Target, head decoration protein: MAIKKNVVLASTGATAGYHVIGNVSIDVLSGTTVASINSYVSEETHKAGKQALQLSASIAVEGVPEENEGAVSYIHRRLIEAKPADDKPVAGQPTLYNALDRYMLAGGVIVA

Starting antibody Fv: VH: QITLKESGPTLVKPTQTLTLTCTVSGFSLTQNIVHWIRQPPGKALEWLGVIFPNGTTHYNAAFMSRLTITKDNSKNQVVLTMNNMDPVDTATYYCARSEFYTVELDYWGQGTLVTVSS VL: DIQMTQSPSSLSASVGDRVTITCKASQDVWDFLAWYQQKPGKAPKLLIYDADDRHTGVPDRFSGSGYGTDFTFTISSLQPEDIATYFCQQILVAPQTFGQGTKLEIK

Co-folded model of the target and the binder:
């Protein structure tokens, strides 16, 4: 399971089209779910064992999985959500290592 | 309404420094990427460089030693500085936008012709 | 740097004709390819991104296809207002280089 979306990475100036979720961390007290993301040029480069363009970057979402929803399914559906018209910084969000924009993957396609 | 507009001198002498300002409206420089591109008369478009929302820049290696791109988010301005101008640098200079996350240039300024001659 | 080579350099066609322009990348760019239209004296206008996706408001007669190194841009039925130079651009990696252009004229 991954997300397809063509995204230019500021760090490299290169476009990644295939984003693989690594770790999913749920903080019940803050009500926050954080995913680590490895970004590849394409599905082909990932399946061929090629190097990711960006490793272990993070995106945080406000909320936690629903009772009957797995963490992996949850974070994939939340990451592709459309950017709100009035997108303001999320108050109280924890400081994250290698943090990416919350809506970087908005409008992406979840793939098996 | 999204607009970009290039402004600055239209005539520059050889060896002088060119400074062009791209003034943007209808979008935020904290959420969008701005590129500089030039087109010599009758020739292909040349990509010069880019500035990202977080201020990170990337330059075409051919111009890297004399090219600087900066911005002021509060003034909605992106500034191109190119040192040591030469007659071969005569071109129409464009700024163009891509949304954060993309590279395609969905909005372009009208362009400004810069002539480099004695 | 990735070199983008367009064919033909120019062409002349009649209204209603199908027009095809090709673009070849010097190395794999997957589907990270855009097409632009530039009318005389004007800035370029985005038509196609990601090889085959039409930009908002672009008429259906404009289409793109391709993957890897070989790309095709097609105008299915040429209109008088389509007189322009057309450019491809690789959007994989900086510098996001352009093809040299194809000048399209109406007979």
């Amino acid at each position: 399971m991954a997300i397809k979306k063509n995204v230019v990475l500021a760090s490299t100036g290169a476009t990644a089209g295939y984003h693989v979720i690594g770790n999913v961390s749920i903080d019940v007290l803050s009500g926050t779910t954080v995913a680590s993301i490895n970004s590849y040029v394409s599905e082909e480069t990932h399946k061929a064992g090629k190097q990711a363009l960006q490793l272990s970057a993070s995106i945080a979402v406000e909320g936690v999985p629903e009772e009957n929803e797995g963490a992996v399914s949850y974070i994939h559906r939340r990451l592709i959500e459309a950017k709100p018209a009035d997108d303001k910084p999320v108050a109280g969000q924890p400081t994250l290592y290698n943090a990416l924009d919350r809506y970087m993957l908005a409008g992406g396609v979840i793939v098996a | 309404q999204i607009t970009l507009k290039e402004s600055g001198p239209t005539l520059v002498k050889p060896t002088q420094t060119l400074t062009l300002t791209c003034t943007v409206s209808g979008f935020s420089l904290t959420q969008n990427i701005v590129h500089w591109i030039r087109q010599p008369p009758g020739k292909a478009l040349e990509w010069l460089g880019v500035i990202f929302p977080n201020g990170t820049t990337h330059y075409n290696a051919a111009f890297m030693s004399r090219l600087t791109i900066t911005k002021d988010n509060s003034k909605n301005q992106v500034v191109l500085t190119m040192n040591n101008m030469d007659p071969v640098d005569t071109a129409t200079y464009y700024c163009a936008r891509s949304e954060f996350y993309t590279v395609e240039l969905d909005y372009w300024g009208q362009g400004t012709l810069v002539t480099v001659s004695s | 740097d990735i070199q983008m080579t367009q064919s033909p350099s120019s062409l002349s066609a009649s209204v209603g004709d199908r027009v095809t322009i090709t673009c070849k990348a010097s190395q794999d760019v997957w589907d990270f390819l855009a097409w632009y239209q530039q009318k005389p004296g004007k800035a370029p206008k985005l038509l196609i991104y990601d090889a085959d996706d039409r930009h908002t408001g672009v008429p259906d007669r404009f289409s793109g296809s391709g993957y890897g190194t070989d790309f095709t841009f097609t105008i299915s039925s040429l209109q008088p207002e389509d007189i322009a130079t057309y450019f491809c651009q690789q959007i994989l990696v900086a510098p996001q280089t352009f093809g040299q252009g194809t000048k399209l004229e109406i007979k």

The site centred on target residues Asn6 to Gly17, two stretches of strand joined by a short loop. It also took in target Val41 to Thr45 and loops around target Lys83 and Asp101. Antibody residues are marked VH or VL and numbered sequentially along each chain. All structures and effects came from comparing computed predictions, and nothing was measured.

The first mutant was VH Thr102Tyr in CDR-H3, where threonine had only grazed target Val8. The antibody ended up binding worse in the prediction. No reliable pose emerged, so a lack of room for the ring was only a guess.

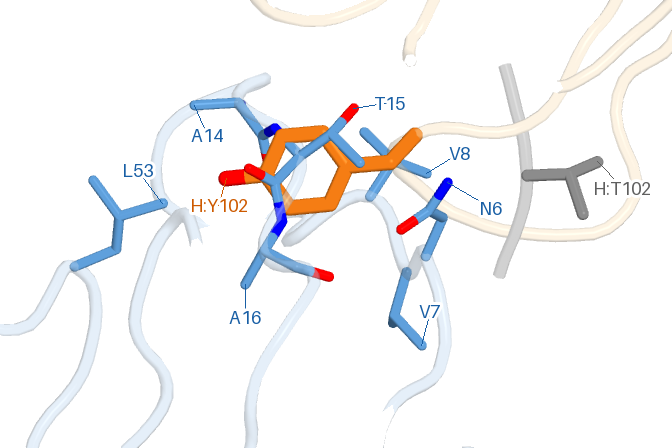
VH Thr102Tyr laid onto the parent pose near target Val8 and Thr15, with the old side chain gray, the new one orange and target residues blue. Only one of the repeated predictions is pictured each time, with dashes for its possible hydrogen bonds; the text goes by what most predictions agree on, which may be fewer bonds.

VL Ala94Pro changed a CDR-L3 alanine that shared a backbone hydrogen bond with target Gly13. Predicted affinity rose sharply, and this mutant became the parent sequence. Proline, which has no amide hydrogen to donate, packed against target Gly13 instead. VH Phe52 also reached that glycine, while VL Leu92 lost a hydrogen bond to target Thr15. The ring may have stiffened the loop while fitting closely against a residue with no side chain.

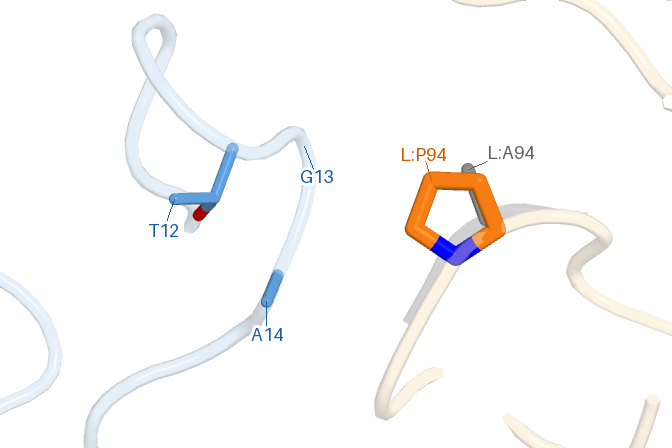
VL Ala94Pro beside target Thr12, Gly13 and Ala14.

VL Leu92Val shortened a CDR-L3 residue whose backbone paired with that of target Thr15. Modelled binding strength seemed level with the parent sequence, which was retained. Valine made the same hydrogen bond, as suited a contact that ran through the main chain.

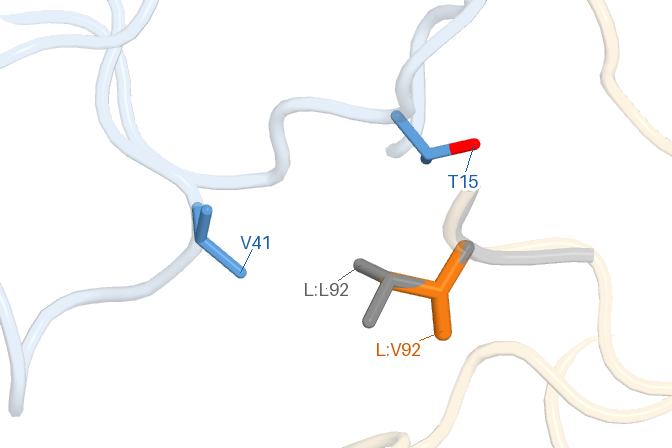
VL Leu92Val beside target Thr15 and Val41.

VH Phe52Arg replaced a CDR-H2 ring that lay across target Val8, Leu9, Ala10 and Gly13. Computed affinity worsened greatly. The mutant could not be placed with confidence, but a flexible, charged side chain was probably a poor match for this nonpolar patch.

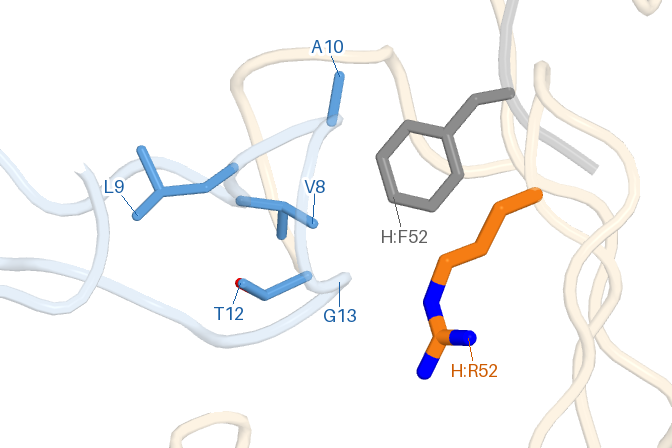
VH Phe52Arg with target Val8, Leu9, Ala10 and Gly13.

The next mutant combined VH Thr56Ile, VL Ile91Leu and VL Leu92Val. The CDR-H2 threonine had brushed target Ala10, and both CDR-L3 residues had bonded to target Thr15 through their backbones. The antibody was predicted to bind better, and all three mutations entered the parent sequence. VH Ile56 packed against target Ala10, the backbone bonds persisted, and VL Phe32 gained contact with target Val41. Added nonpolar packing was a plausible cause, although no single mutation could be credited, and VL Leu92Val alone had been neutral.

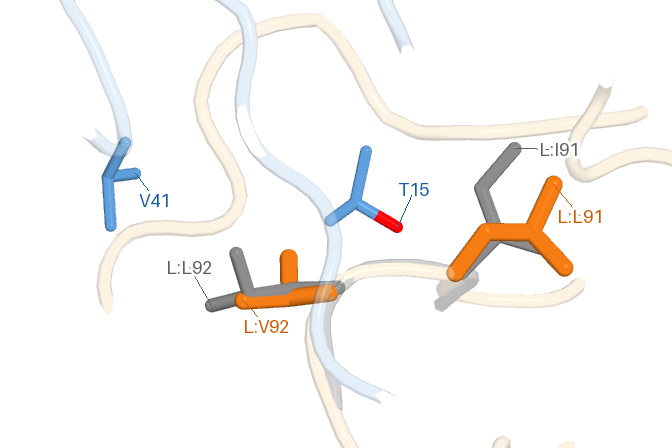
VL Ile91Leu and VL Leu92Val beside target Thr15 and Val41.

VH Ile33Phe, VH Phe52Leu and VL Trp30Phe also came together. VH Ile33 in CDR-H1 had scarcely reached target Val8, and VH Phe52 had covered the nonpolar patch. VL Trp30 in CDR-L1 had rested on target Val41, Ser42 and Thr45, with a hydrogen bond to the serine. Predicted affinity fell steeply relative to the parent sequence. VH Phe33 packed against target Val8, but VH Leu52 held only target Ala10. VL Phe30 kept the packing but lacked the indole nitrogen for the hydrogen bond, and VL Asp31 lost its bond to target Asn6. Any of these losses could have contributed.

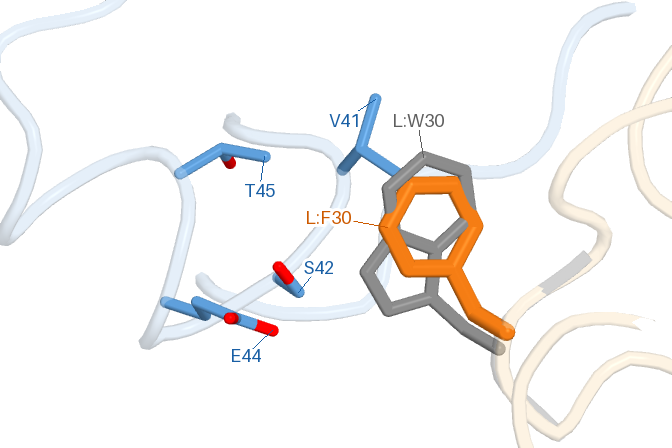
VL Trp30Phe beside target Val41, Ser42, Glu44 and Thr45.

VH Phe52Trp enlarged the ring over target Val8, Leu9, Ala10 and Gly13. Computed binding strength seemed lower than for the parent sequence. Tryptophan kept most of those contacts but missed target Leu9, suggesting that the patch selected for shape as well as nonpolar character.

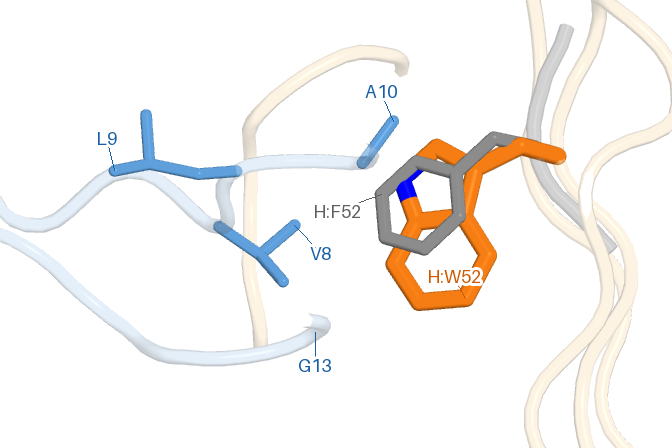
VH Phe52Trp with target Val8, Leu9, Ala10 and Gly13.

VH Phe52Asp put a short acid in place of the same ring on the same patch. Predicted affinity worsened severely, and no dependable pose was found. Aspartate presumably offered little packing and was costly to strip of water against a nonpolar surface.

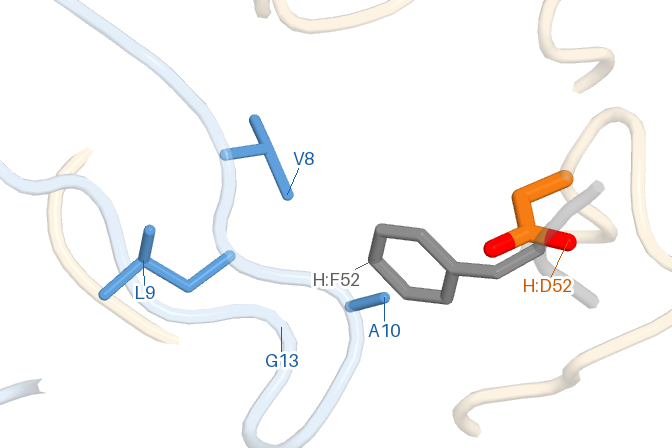
VH Phe52Asp with target Val8, Leu9, Ala10 and Gly13.

VH His58Thr altered a CDR-H2 histidine that hydrogen-bonded to the backbone of target Ala10 and Gly13 and leaned on target Thr12 and Gly13. The modelled antibody ended up binding worse. Threonine only skimmed target Gly13, and VH Phe52 lost contact with that residue. The new side chain was probably too short to bridge the target loop.

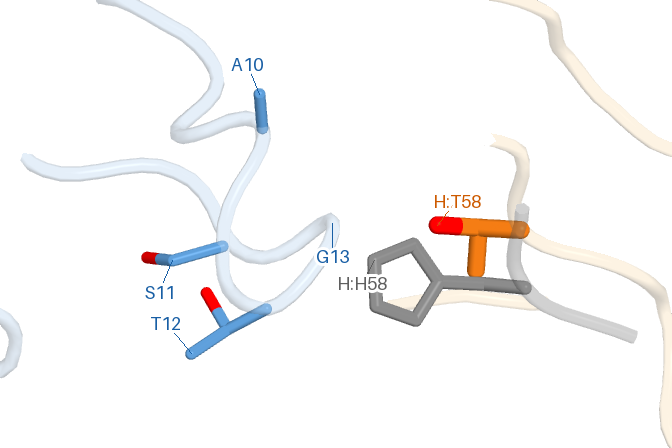
VH His58Thr beside target Ala10 to Gly13.

VL Phe32Gln exchanged a CDR-L1 ring that touched target Asn6, Thr15, Gly17 and Val41. Expected affinity stayed level, and the parent sequence was kept. Glutamine packed against only target Asn6 and Thr15 but added a hydrogen bond to the asparagine, which may have offset the smaller contact surface.

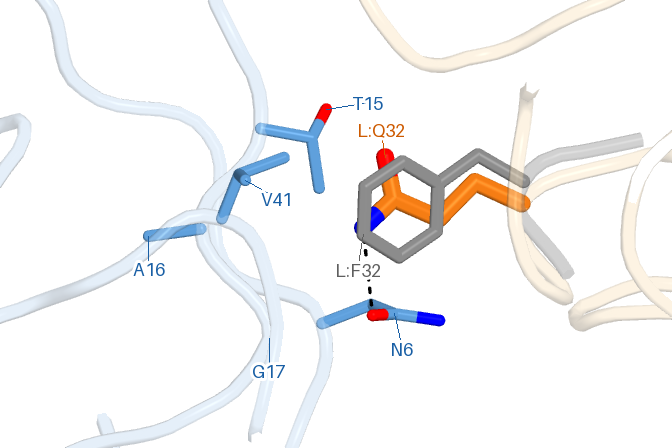
VL Phe32Gln with target Asn6, Thr15, Gly17 and Val41.

VH Asn54Asp introduced a charge at a CDR-H2 position in marginal contact with target Ala10. Predicted binding strength seemed about equal to that of the parent sequence, and the mutation was not carried forward. Aspartate remained just as peripheral, probably leaving its charge in water.

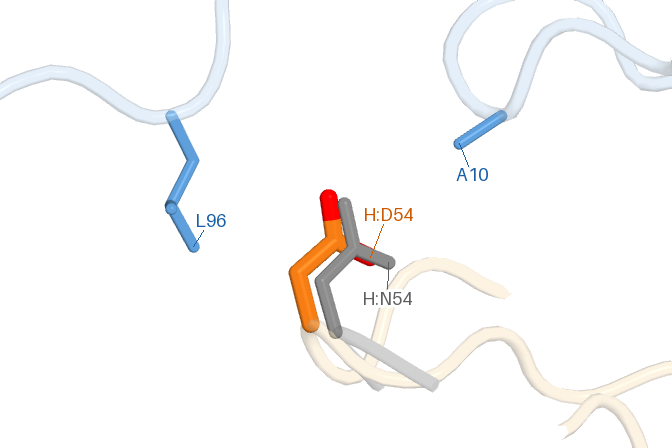
VH Asn54Asp near target Ala10 and Leu96.

VH His58Leu placed a nonpolar side chain where histidine had bonded to the backbone of target Ala10 and Gly13. Computed affinity worsened. Leucine touched only target Thr12, and VH Phe52 lost target Leu9 and Gly13. Together with the threonine mutant, this suggested that histidine mattered both for its hydrogen bonds and for keeping the neighbouring ring seated.

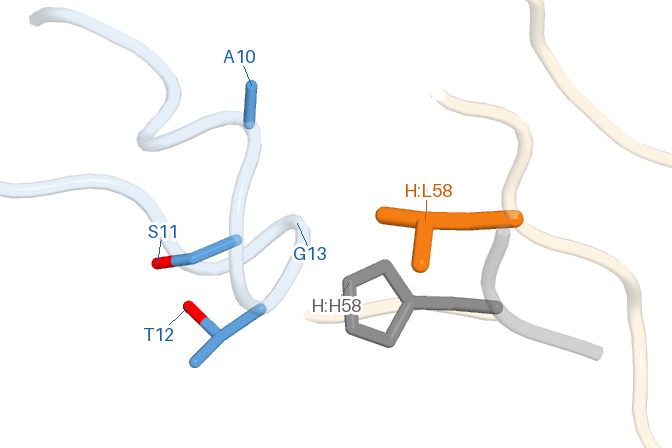
VH His58Leu beside target Ala10 to Gly13.

VL Asp31Glu lengthened a CDR-L1 acid that hydrogen-bonded to target Asn6. The antibody ended up binding better in the prediction, and this mutant became the parent sequence. Glutamate kept the bond. Elsewhere, VH Gln31 gained hydrogen bonds to target Asp87 and VH Phe100 reached target Met104, while VL Phe32 lost target Gly17. The longer side chain may have let the Fv settle differently, since the local contact alone did not explain the gain.

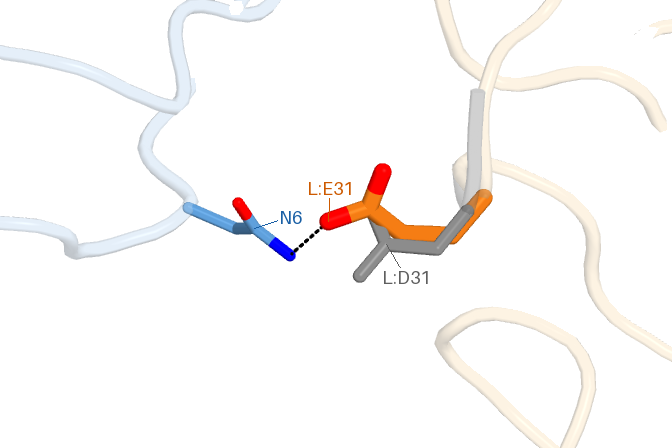
VL Asp31Glu beside target Asn6.

VH Phe100Met replaced a CDR-H3 ring that sat against target Lys83, Asp101, Tyr103 and Met104. Predicted affinity fell relative to the parent sequence. Methionine found no lasting contact, and VH Gln31 lost its bonds to target Asp87. A flat, rigid ring probably suited these loops better than a flexible chain.

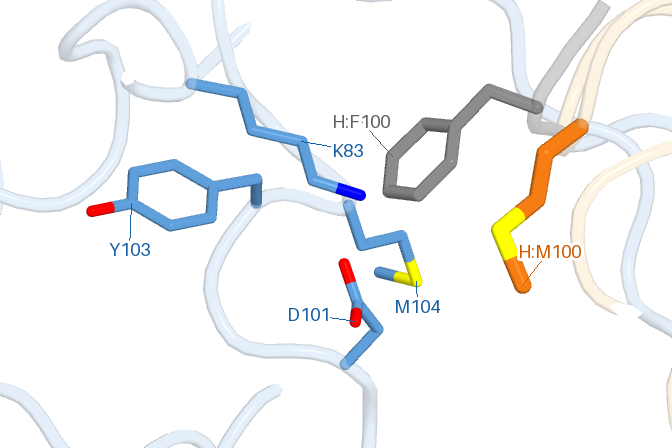
VH Phe100Met with target Lys83, Asp101, Tyr103 and Met104.

VL Val92Lys added a charge at a position paired with the backbone of target Thr15. Modelled binding strength seemed lower than for the parent sequence. The pairing survived, but VH Gln31 lost a bond to target Asp87 and VH Phe100 lost target Lys83. The local contacts gave no clear reason, though lysine may have been less suitable than leucine or valine near target Val41.

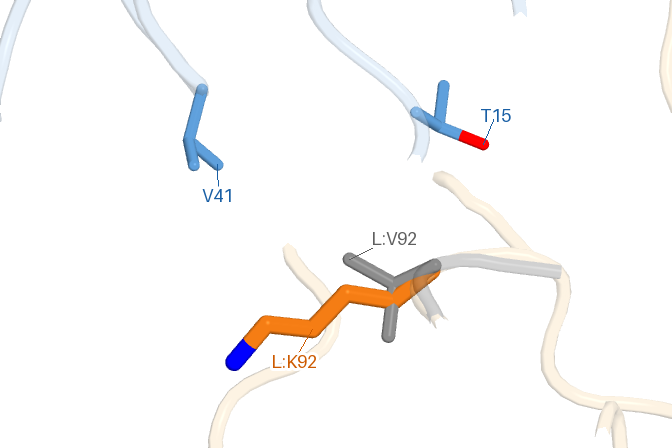
VL Val92Lys beside target Thr15 and Val41.

VH Tyr101Thr shrank a CDR-H3 residue that paired with the backbone of target Val8 and packed against target Met104. Computed affinity worsened greatly. Threonine kept both contacts and also touched target Val7, so its immediate partners did not account for the size of the drop. VH Gln31 lost target Asp87 and VL Phe32 lost target Val41, suggesting that the tyrosine's bulk had helped position the wider interface.

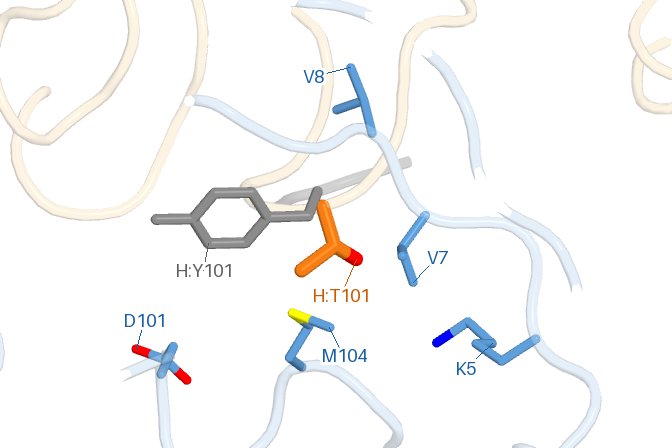
VH Tyr101Thr with target Val7, Val8, Asp101 and Met104.

The best design overall carried VH Thr56Ile with VL Asp31Glu, Ile91Leu, Leu92Val and Ala94Pro. It was predicted to bind far better than the start, and its interface was modelled with confidence.

Final antibody Fv: VH: QITLKESGPTLVKPTQTLTLTCTVSGFSLTQNIVHWIRQPPGKALEWLGVIFPNGITHYNAAFMSRLTITKDNSKNQVVLTMNNMDPVDTATYYCARSEFYTVELDYWGQGTLVTVSS VL: DIQMTQSPSSLSASVGDRVTITCKASQDVWEFLAWYQQKPGKAPKLLIYDADDRHTGVPDRFSGSGYGTDFTFTISSLQPEDIATYFCQQLVVPPQTFGQGTKLEIK

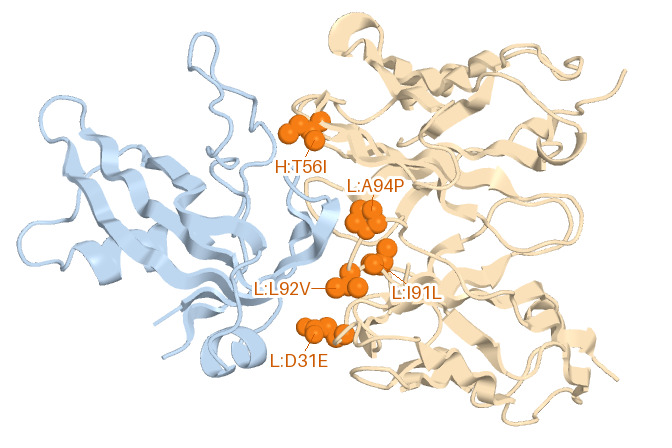
The whole final complex, with the target pale blue, the antibody pale orange and side chains that differ from the start as orange spheres.

Overall, the predictions favored close packing and backbone hydrogen bonds along target Val8 to Thr15. In CDR-H2, that meant phenylalanine at VH 52 for the nonpolar patch and histidine at VH 58 for the loop backbone. In CDR-H3, it meant aromatic rings at VH 100 and 101, beside target Met104. The light chain did best with proline at VL 94 against target Gly13 and glutamate at VL 31 against target Asn6. VH Ile56, VL Leu91 and VL Val92 were favored as a set, while VH 54 tolerated aspartate and VL 32 tolerated glutamine. The predictions argued against charge or a larger ring at VH 52, threonine or leucine at VH 58, loss of the ring at VH 100 or 101, tyrosine at VH 102 and lysine at VL 92.